# Reading the interface of a minibinder, substitution by substitution

The target is a nucleotidyltransferase domain-containing protein from a Candidatus Pacearchaeota archaeon.

Target sequence: MRREILTKIESVNEIAEEIGKDENVVAVYLFGSYASGKQHPLSDIDLCVIIKDRNKEYETTLPASDNLDVSFFHRLPITIKYRVFTEGKALLIKDRNFVDDLRIDTVNEYIDFKPHLNKFLFERFKCTI

Starting minibinder: MMEGMRKFLERYGGDPARLRQNLESLLRYLQSLLKAFQEGDKDNEEYRKVKNEEERQAAIRDIKHDIVMIKFLIEALDQ

Backbone model:
Amino acid sequence: MRREILTKIESVNEIAEEIGKDENVVAVYLFGSYASGKQHPLSDIDLCVIIKDRNKEYETTLPASDNLDVSFFHRLPITIKYRVFTEGKALLIKDRNFVDDLRIDTVNEYIDFKPHLNKFLFERFKCTI
Amino acid sequence: MMEGMRKFLERYGGDPARLRQNLESLLRYLQSLLKAFQEGDKDNEEYRKVKNEEERQAAIRDIKHDIVMIKFLIEALDQ
Repeated sequence: MRREILTKIESVNEIAEEIGKDENVVAVYLFGSYASGKQHPLSDIDLCVIIKDRNKEYETTLPASDNLDVSFFHRLPITIKYRVFTEGKALLIKDRNFVDDLRIDTVNEYIDFKPHLNKFLFERFKCTI
Repeated sequence: MMEGMRKFLERYGGDPARLRQNLESLLRYLQSLLKAFQEGDKDNEEYRKVKNEEERQAAIRDIKHDIVMIKFLIEALDQ
């Protein structure tokens, strides 16, 4: 049990480094149960890959295995993108400015699904114009 | 300034100082809301809408996520 979990963690770090050899890859995030600490021995490991040029997505091959789920960040639903940044753990960041910019864009998009936040921000700025 | 922040500023009026002030006020509101949900404050308007413990815990998780991202936005504005 403990040794198997440690082996999986070491394996994901190696997988993230291998994915990161592709010049199009900007970052790799761990998310889902392993990032939030809710994993059990049979949980899948969820990885999210951020690429800089979506037009070259087909040139980036993502690994696949029975216990590993690897997805492109830009194909995730907005609610999952938000969780990647709020619960996820960065395994690799090659361009921090790109990732930070993407985090801001994610919040900007997600606010439309958060009436409390949007109302609070919008109403306070609306009076300035 | 990062392109994402520029777009965010344009959406909300373009003044970085005012946006920062509003984000700080929003952060304080969210922290108060989190406390109300954690303590079960029946005087809080939003908590009164909660029907069961599962909804309460889901709301707590959502509020915590929002706090993480609002703190990030404030830090990003300071750069």

Every structure and every effect on binding described here is a computational prediction, not a measurement.

## The binder's N-terminus and the central contacts

Q: In trial 1, the starting design is the parent sequence. Would changing the binder's Glu3 to Asp and Leu30 to Met be a step backward?

A: Yes, predicted binding worsens. Asp3, in helix 1, keeps the backbone hydrogen bond to the target's Asp101. In helix 2, however, Met30 loses leucine's contact with target Leu117, and the salt bridge from binder Asp66 to target Lys114 also disappears. That points toward the flexible methionine, although neither substitution is tested alone. Both are dropped.

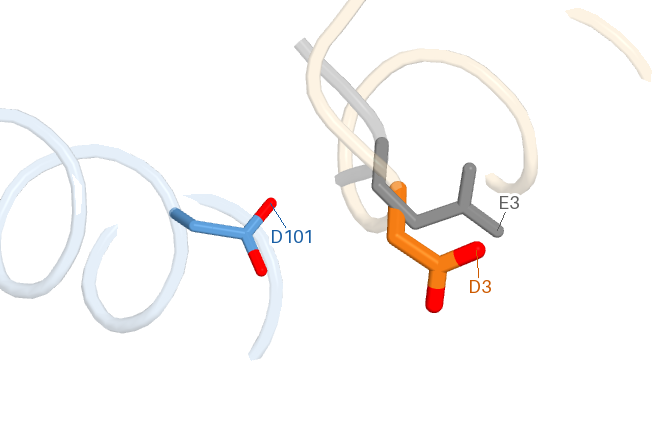
Glu3 to Asp beside target Asp101, with the old side chain in gray, the new one in orange and the target in blue. Only one of the repeated predictions is pictured each time, with dashes for its possible hydrogen bonds; the discussion ignores those that don't recur across predictions.

Q: Would Glu3 to Gln together with Leu73 to Asn disrupt predicted binding to the target?

A: Yes, modelled binding is weaker, and the parent sequence stays. Leu73, in helix 3, rests against the target's Ile104 and Val107, hydrophobic partners that probably suit a polar amide poorly. The variant cannot be placed reliably on the target, so there are no new contacts to show which substitution is responsible.

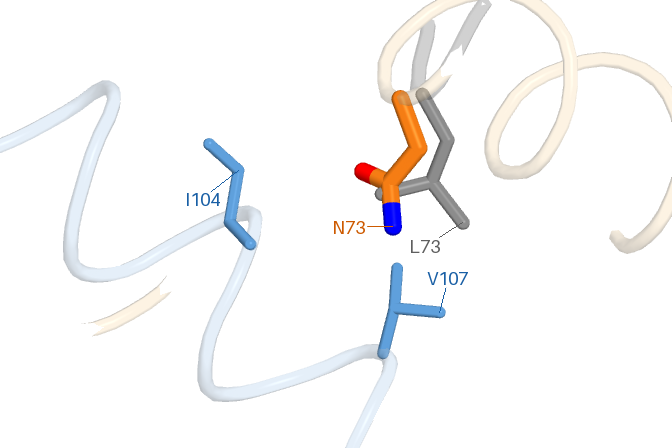
Leu73 to Asn with target Ile104 and Val107.

Q: Give me a call on Asp62 to Lys: keep, cut, or indifferent?

A: Cut; predicted binding worsens sharply. Asp62, in helix 3, only grazes the target's Lys114, yet with lysine there the binder's position becomes uncertain. Charge acts beyond direct contact, so a likely cause is repulsion from Lys114 and other basic residues on this part of the target.

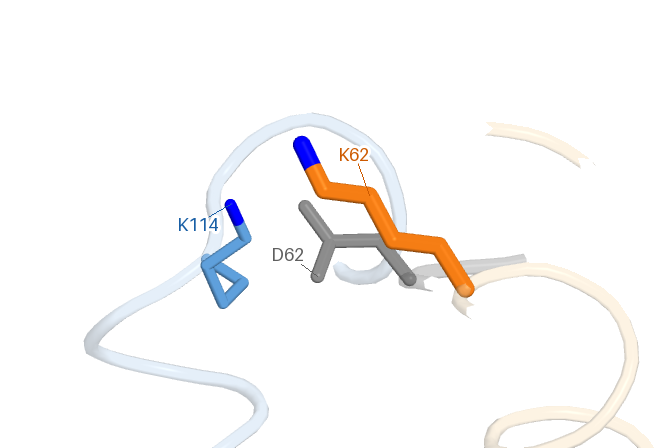
Asp62 to Lys near target Lys114.

Q: Claim: the variant with Glu3 to Arg and Phe8 to Leu is predicted to bind better than the parent sequence. Agree or disagree?

A: Disagree; it is predicted to bind worse. Arg3 keeps the backbone hydrogen bond to target Asp101 and adds a salt bridge to Asp105. But where Phe8 lies across the target's Asn108 and Ile111, Leu8 reaches only Asn108, and binder Met2 leaves target Asn97. The lost packing may outweigh the new charge pair. Neither substitution is kept.

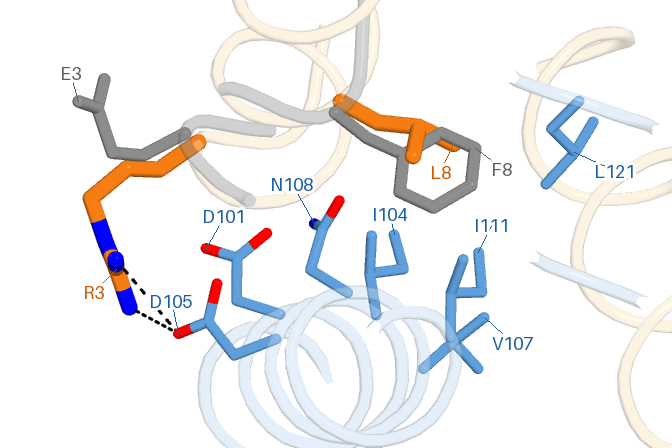
Glu3 to Arg and Phe8 to Leu, with target residues including Asp101, Asp105, Asn108 and Ile111.

Q: If Met2 to Leu and Met69 to Ala were adopted, would they be worth keeping?

A: Yes, computed binding improves, and this becomes the parent sequence. Leu2, in the N-terminal loop, retains methionine's contacts with the target's Asn97, Asp100 and Asp101 and adds the hydrophobic Ile104. Ala69, in helix 3, still meets target Tyr82 and Val107 but gives up Thr86. Elsewhere, binder Arg11 reaches target Phe122, while hydrogen bonds from binder Tyr12 to target Asn118 and binder His65 to target Glu87 are lost. Better packing at position 2 or less crowding at 69 could explain the gain; this trial cannot separate them.

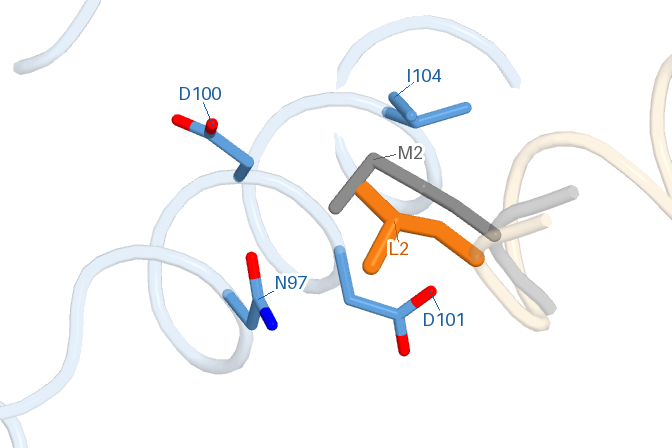
Met2 to Leu among target Asn97, Asp100, Asp101 and Ile104.

Q: True or false: Glu3 to Pro would cost the binder some of its predicted binding.

A: False; it is predicted to gain, and Pro3 joins the parent sequence. The backbone hydrogen bond to target Asp101 gives way to packing against that residue. Binder His65 regains its hydrogen bond to target Glu87, while binder Arg11 and Tyr12 come away from target Phe122. Proline often fits at the start of a helix, where its missing backbone NH matters little. It may stiffen this end of helix 1, and it removes a negative charge beside an acidic patch.

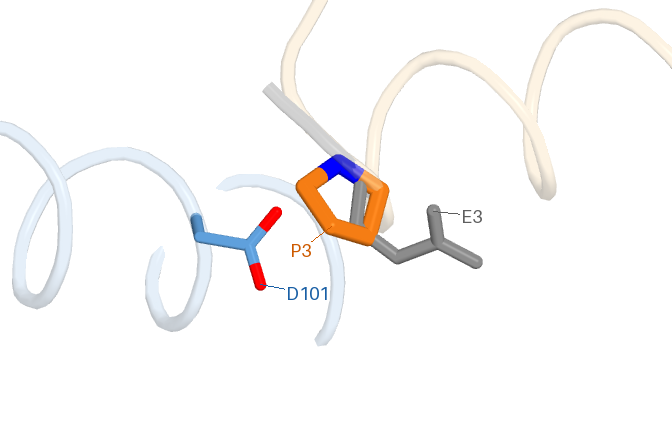
Glu3 to Pro beside target Asp101.

## Along helices 1 and 2

Q: Would Arg11 to Leu be a step backward for this binder?

A: Yes, predicted binding falls a long way, so Arg11 stays. From helix 1, the arginine hydrogen-bonds to both the backbone and side chain of target Asn108 and forms a salt bridge with Asp112. Leucine's side chain can do none of this and merely brushes Asn108. The hydrogen bond from binder His65 to target Glu87 also goes.

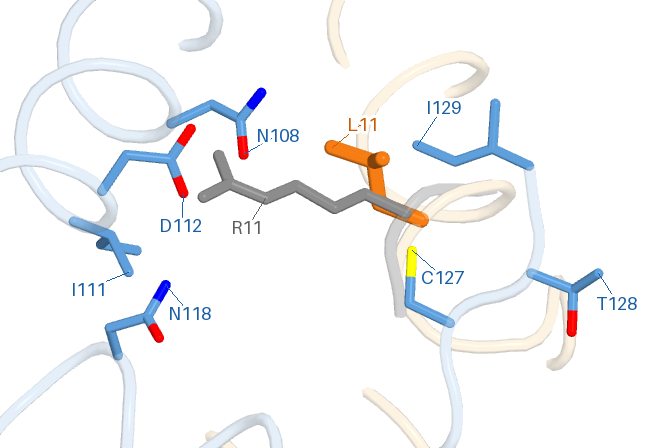
Arg11 to Leu, with target residues including Asn108, Ile111 and Asp112.

Q: Would Leu30 to Phe disrupt the modelled binding?

A: Yes, it is predicted to weaken, and Leu30 stays. Phe30 still touches target Leu117, but binder Leu26 no longer does. The binder also loses Asp66's salt bridge to target Lys114 and His65's hydrogen bond to target Glu87. The larger ring seems to displace its neighbours. The earlier Met30 variant lost the same salt bridge, which suggests that leucine's shape matters here.

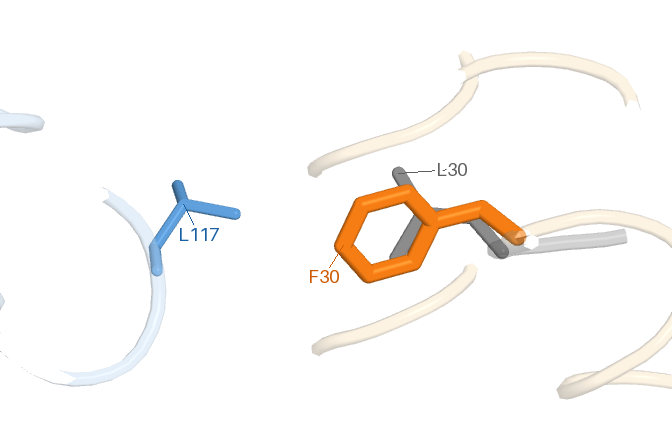
Leu30 to Phe beside target Leu117.

Q: Your call on Arg11 to Ala: keep, cut, or indifferent?

A: Cut; computed binding is much worse. Ala11 makes no lasting contact with the target, so the bonds to Asn108 and Asp112 vanish, and binder His65 again loses its hydrogen bond to target Glu87. Since large and small nonpolar replacements both fare badly, the likely cause is the loss of arginine's reach, charge and hydrogen bond donors.

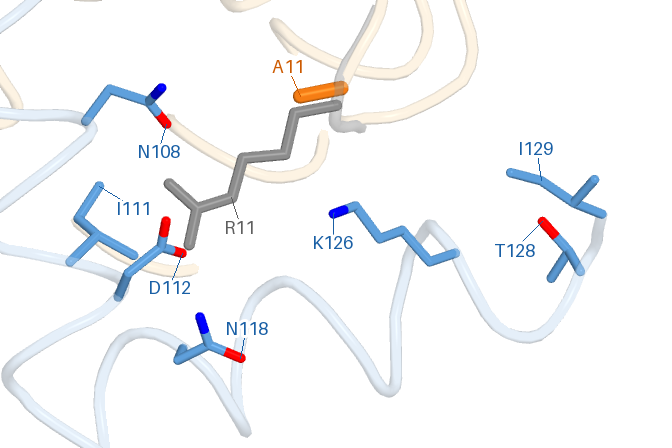
Arg11 to Ala, with target residues including Asn108, Asp112 and Asn118.

## The face of helix 3

Q: Claim: Val68 to Gln gives a better predicted binder than the parent sequence. Agree or disagree?

A: Disagree; it is expected to bind far worse and is dropped. Glutamine sits against target Thr86 just as valine does, and binder His65 even gains a backbone hydrogen bond to target Tyr82. The contacts do not explain this result. Perhaps a long polar side chain is costly to confine where a compact nonpolar one fits.

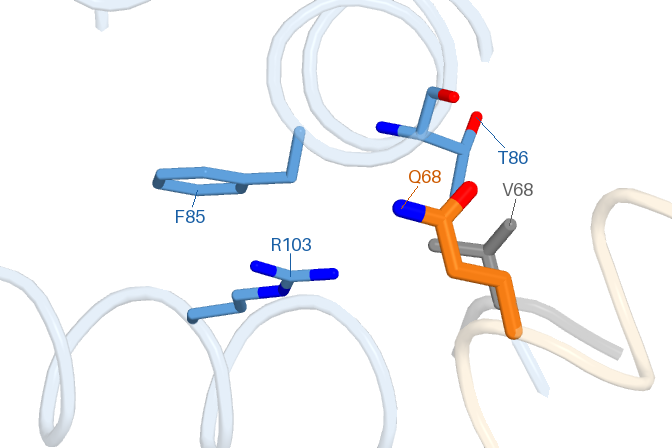
Val68 to Gln with target Phe85, Thr86 and Arg103.

Q: Would Ser25 to Asn and Phe72 to Met be worth keeping as a pair?

A: No, predicted binding declines steeply. Ser25, in helix 2, nestles against target Phe120, which Asn25 hardly reaches. Phe72 covers the target's Asp100, Arg103 and Ile104, whereas Met72 meets Arg103 and Val107. Binder Leu2 also loses target Asn97, Asp101 and Ile104. New contacts from binder Tyr12 to target Phe122 and binder His65 to target Tyr82 apparently do not compensate. Either substitution could contribute to the decline.

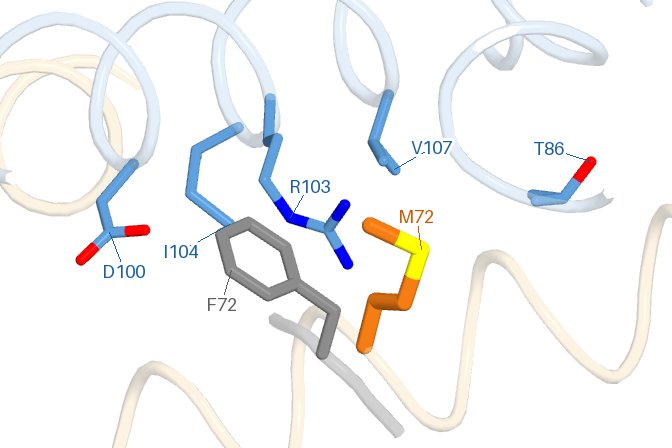
Phe72 to Met with target Thr86, Asp100, Arg103, Ile104 and Val107.

Q: True or false: His65 to Ser would cost the binder some of its modelled binding.

A: False; predicted binding improves, and Ser65 enters the parent sequence. Histidine lies against the target's Arg83, Thr86 and Glu87 and hydrogen-bonds to Glu87. Serine stays against Thr86 and hydrogen-bonds to both Thr86 and Glu87, while binder Arg61 settles onto target Arg83 and Glu87, and binder Tyr12 regains target Phe122. A small hydroxyl side chain appears to satisfy this polar patch while leaving room for Arg61.

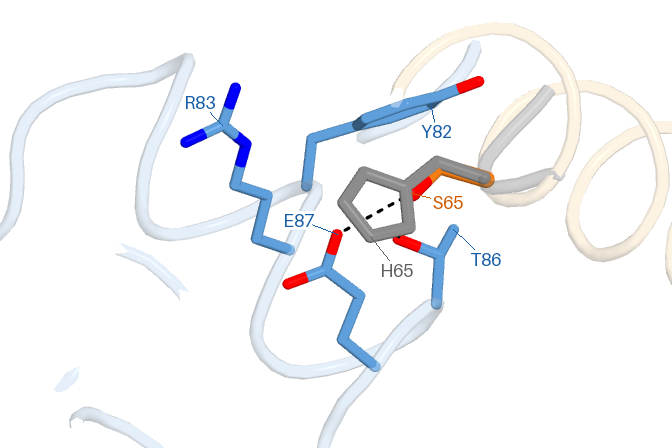
His65 to Ser with target Tyr82, Arg83, Thr86 and Glu87.

Q: Would Asp66 to Arg be a step backward?

A: Yes, a large one in predicted binding, so Asp66 stays. The aspartate hydrogen-bonds to target Tyr82, pairs with Lys114 and touches Leu117. With arginine, no dependable arrangement of the complex emerges. Putting a bulky positive group in place of Lys114's negative partner probably turns attraction into repulsion, echoing the trial at binder position 62.

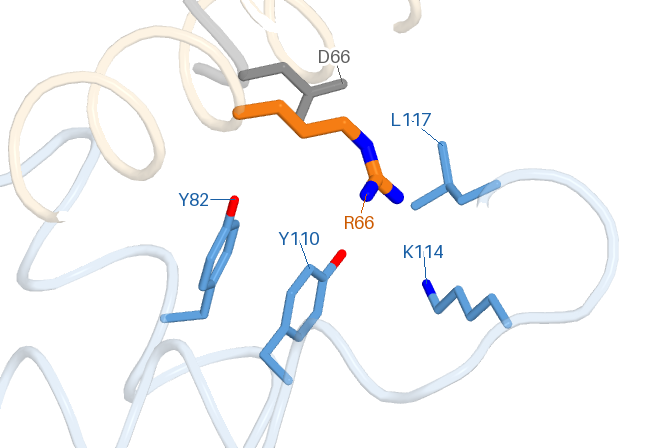
Asp66 to Arg with target Tyr82, Tyr110, Lys114 and Leu117.

Q: Would Phe72 to Leu disrupt predicted binding?

A: Yes, computed binding suffers severely, and Phe72 stays. Leucine touches target Val107 and gives up the ring's contacts with Asp100, Arg103 and Ile104. Binder Leu2 loses target Asn97, and binder Arg61 moves off target Arg83. New hydrogen bonds from binder Tyr12 to target Leu121 and binder Ser65 to target Tyr82 and Tyr110 do not rescue it. Here position 72 changes alone, which suggests that the site needs a broad, flat ring that neither leucine nor methionine supplies.

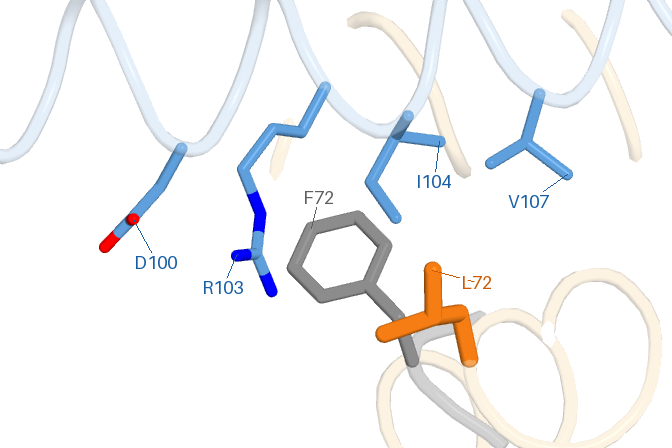
Phe72 to Leu with target Asp100, Arg103, Ile104 and Val107.

## Around the target's Leu121 and Phe125

Q: Give me a call on Tyr12 to Asp: keep, cut, or indifferent?

A: Indifferent; predicted binding is flat, and the parent sequence is unchanged. Tyr12, in helix 1, leans on the target's Leu121, Phe122 and Phe125, whereas Asp12 only skims Phe122. The contacts do not explain why this costs so little, a reminder that visible packing need not be essential.

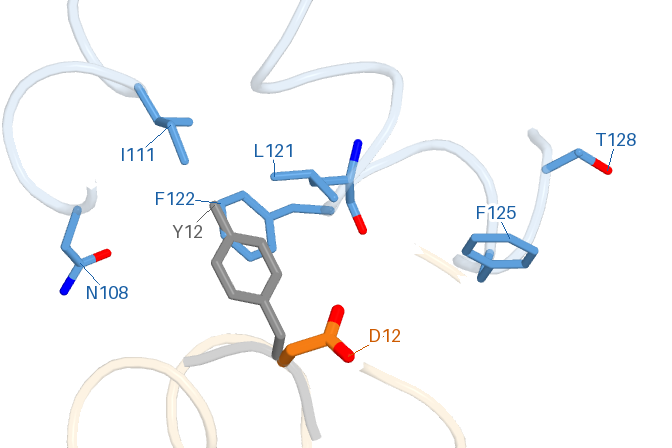
Tyr12 to Asp, with target residues including Leu121, Phe122 and Phe125.

Q: Claim: Leu19 to Asp improves on the parent sequence's predicted binding. Agree or disagree?

A: Disagree; modelled binding is far worse, and Leu19 stays. This helix 2 leucine touches target Phe125 in the starting design, but in this trial neither it nor the aspartate holds a consistent target contact. With no explanation at the interface, one possibility is that the new charge disturbs the packing between the binder's own helices.

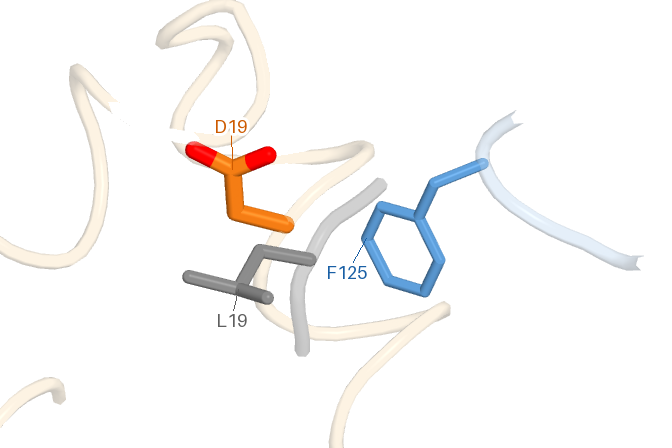
Leu19 to Asp with target Phe125.

Q: If Leu23 to Ala were adopted, would it be worth keeping?

A: Not especially; expected binding barely changes, so the parent sequence stands. Either side chain at this helix 2 position makes only glancing contact with target Leu121. Binder Phe8 picks up target Ile104 and Val107 while binder Ala69 loses Val107, shifts that may roughly cancel.

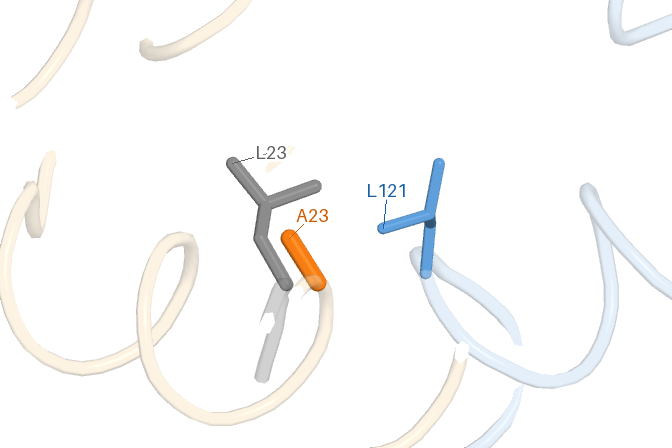
Leu23 to Ala near target Leu121.

## The interface as a whole

The best design overall carries Met2 to Leu, Glu3 to Pro, His65 to Ser and Met69 to Ala. It is predicted to bind far better than the starting design, and its interface is modelled with confidence.

Final minibinder: MLPGMRKFLERYGGDPARLRQNLESLLRYLQSLLKAFQEGDKDNEEYRKVKNEEERQAAIRDIKSDIVAIKFLIEALDQ

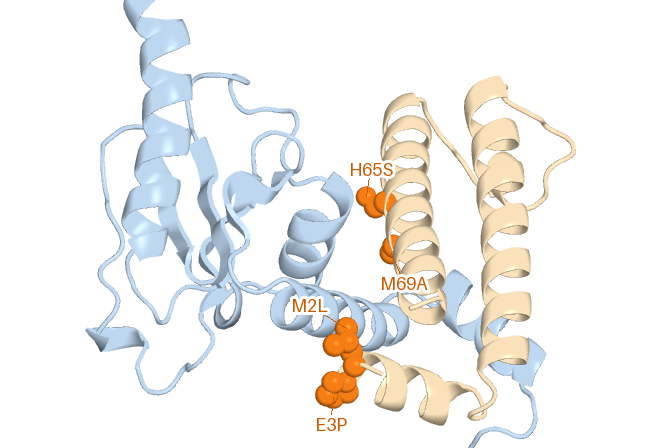
The whole final complex, with the target in pale blue, the binder in pale orange and the side chains that differ from the start as orange spheres.

The predictions favor a binder that matches the target's charges locally. That means arginine at binder position 11 for target Asn108 and Asp112, aspartate at 66 for target Tyr82 and Lys114, and aspartate at 62, which pairs with target Arg83 in the final design. At 65, they favor a small serine that hydrogen-bonds to target Thr86 and Glu87.

For packing, they favor phenylalanine at binder position 72 over target Asp100, Arg103 and Ile104, leucine at 30 against target Leu117, and valine at 68 against target Thr86. Proline suits the start of helix 1. The binder's Leu2, Phe8, Ala69 and Leu73 also look favorable, though that evidence comes only from paired substitutions, while positions 12 and 23 tolerate the replacements tried.

The predictions argue against positive charge at binder positions 62 and 66, nonpolar replacements for Arg11, a bulky ring at 30, glutamine at 68 and loss of the ring at 72. They also disfavor aspartate at 19, even though that position makes no lasting contact with the target in the final design.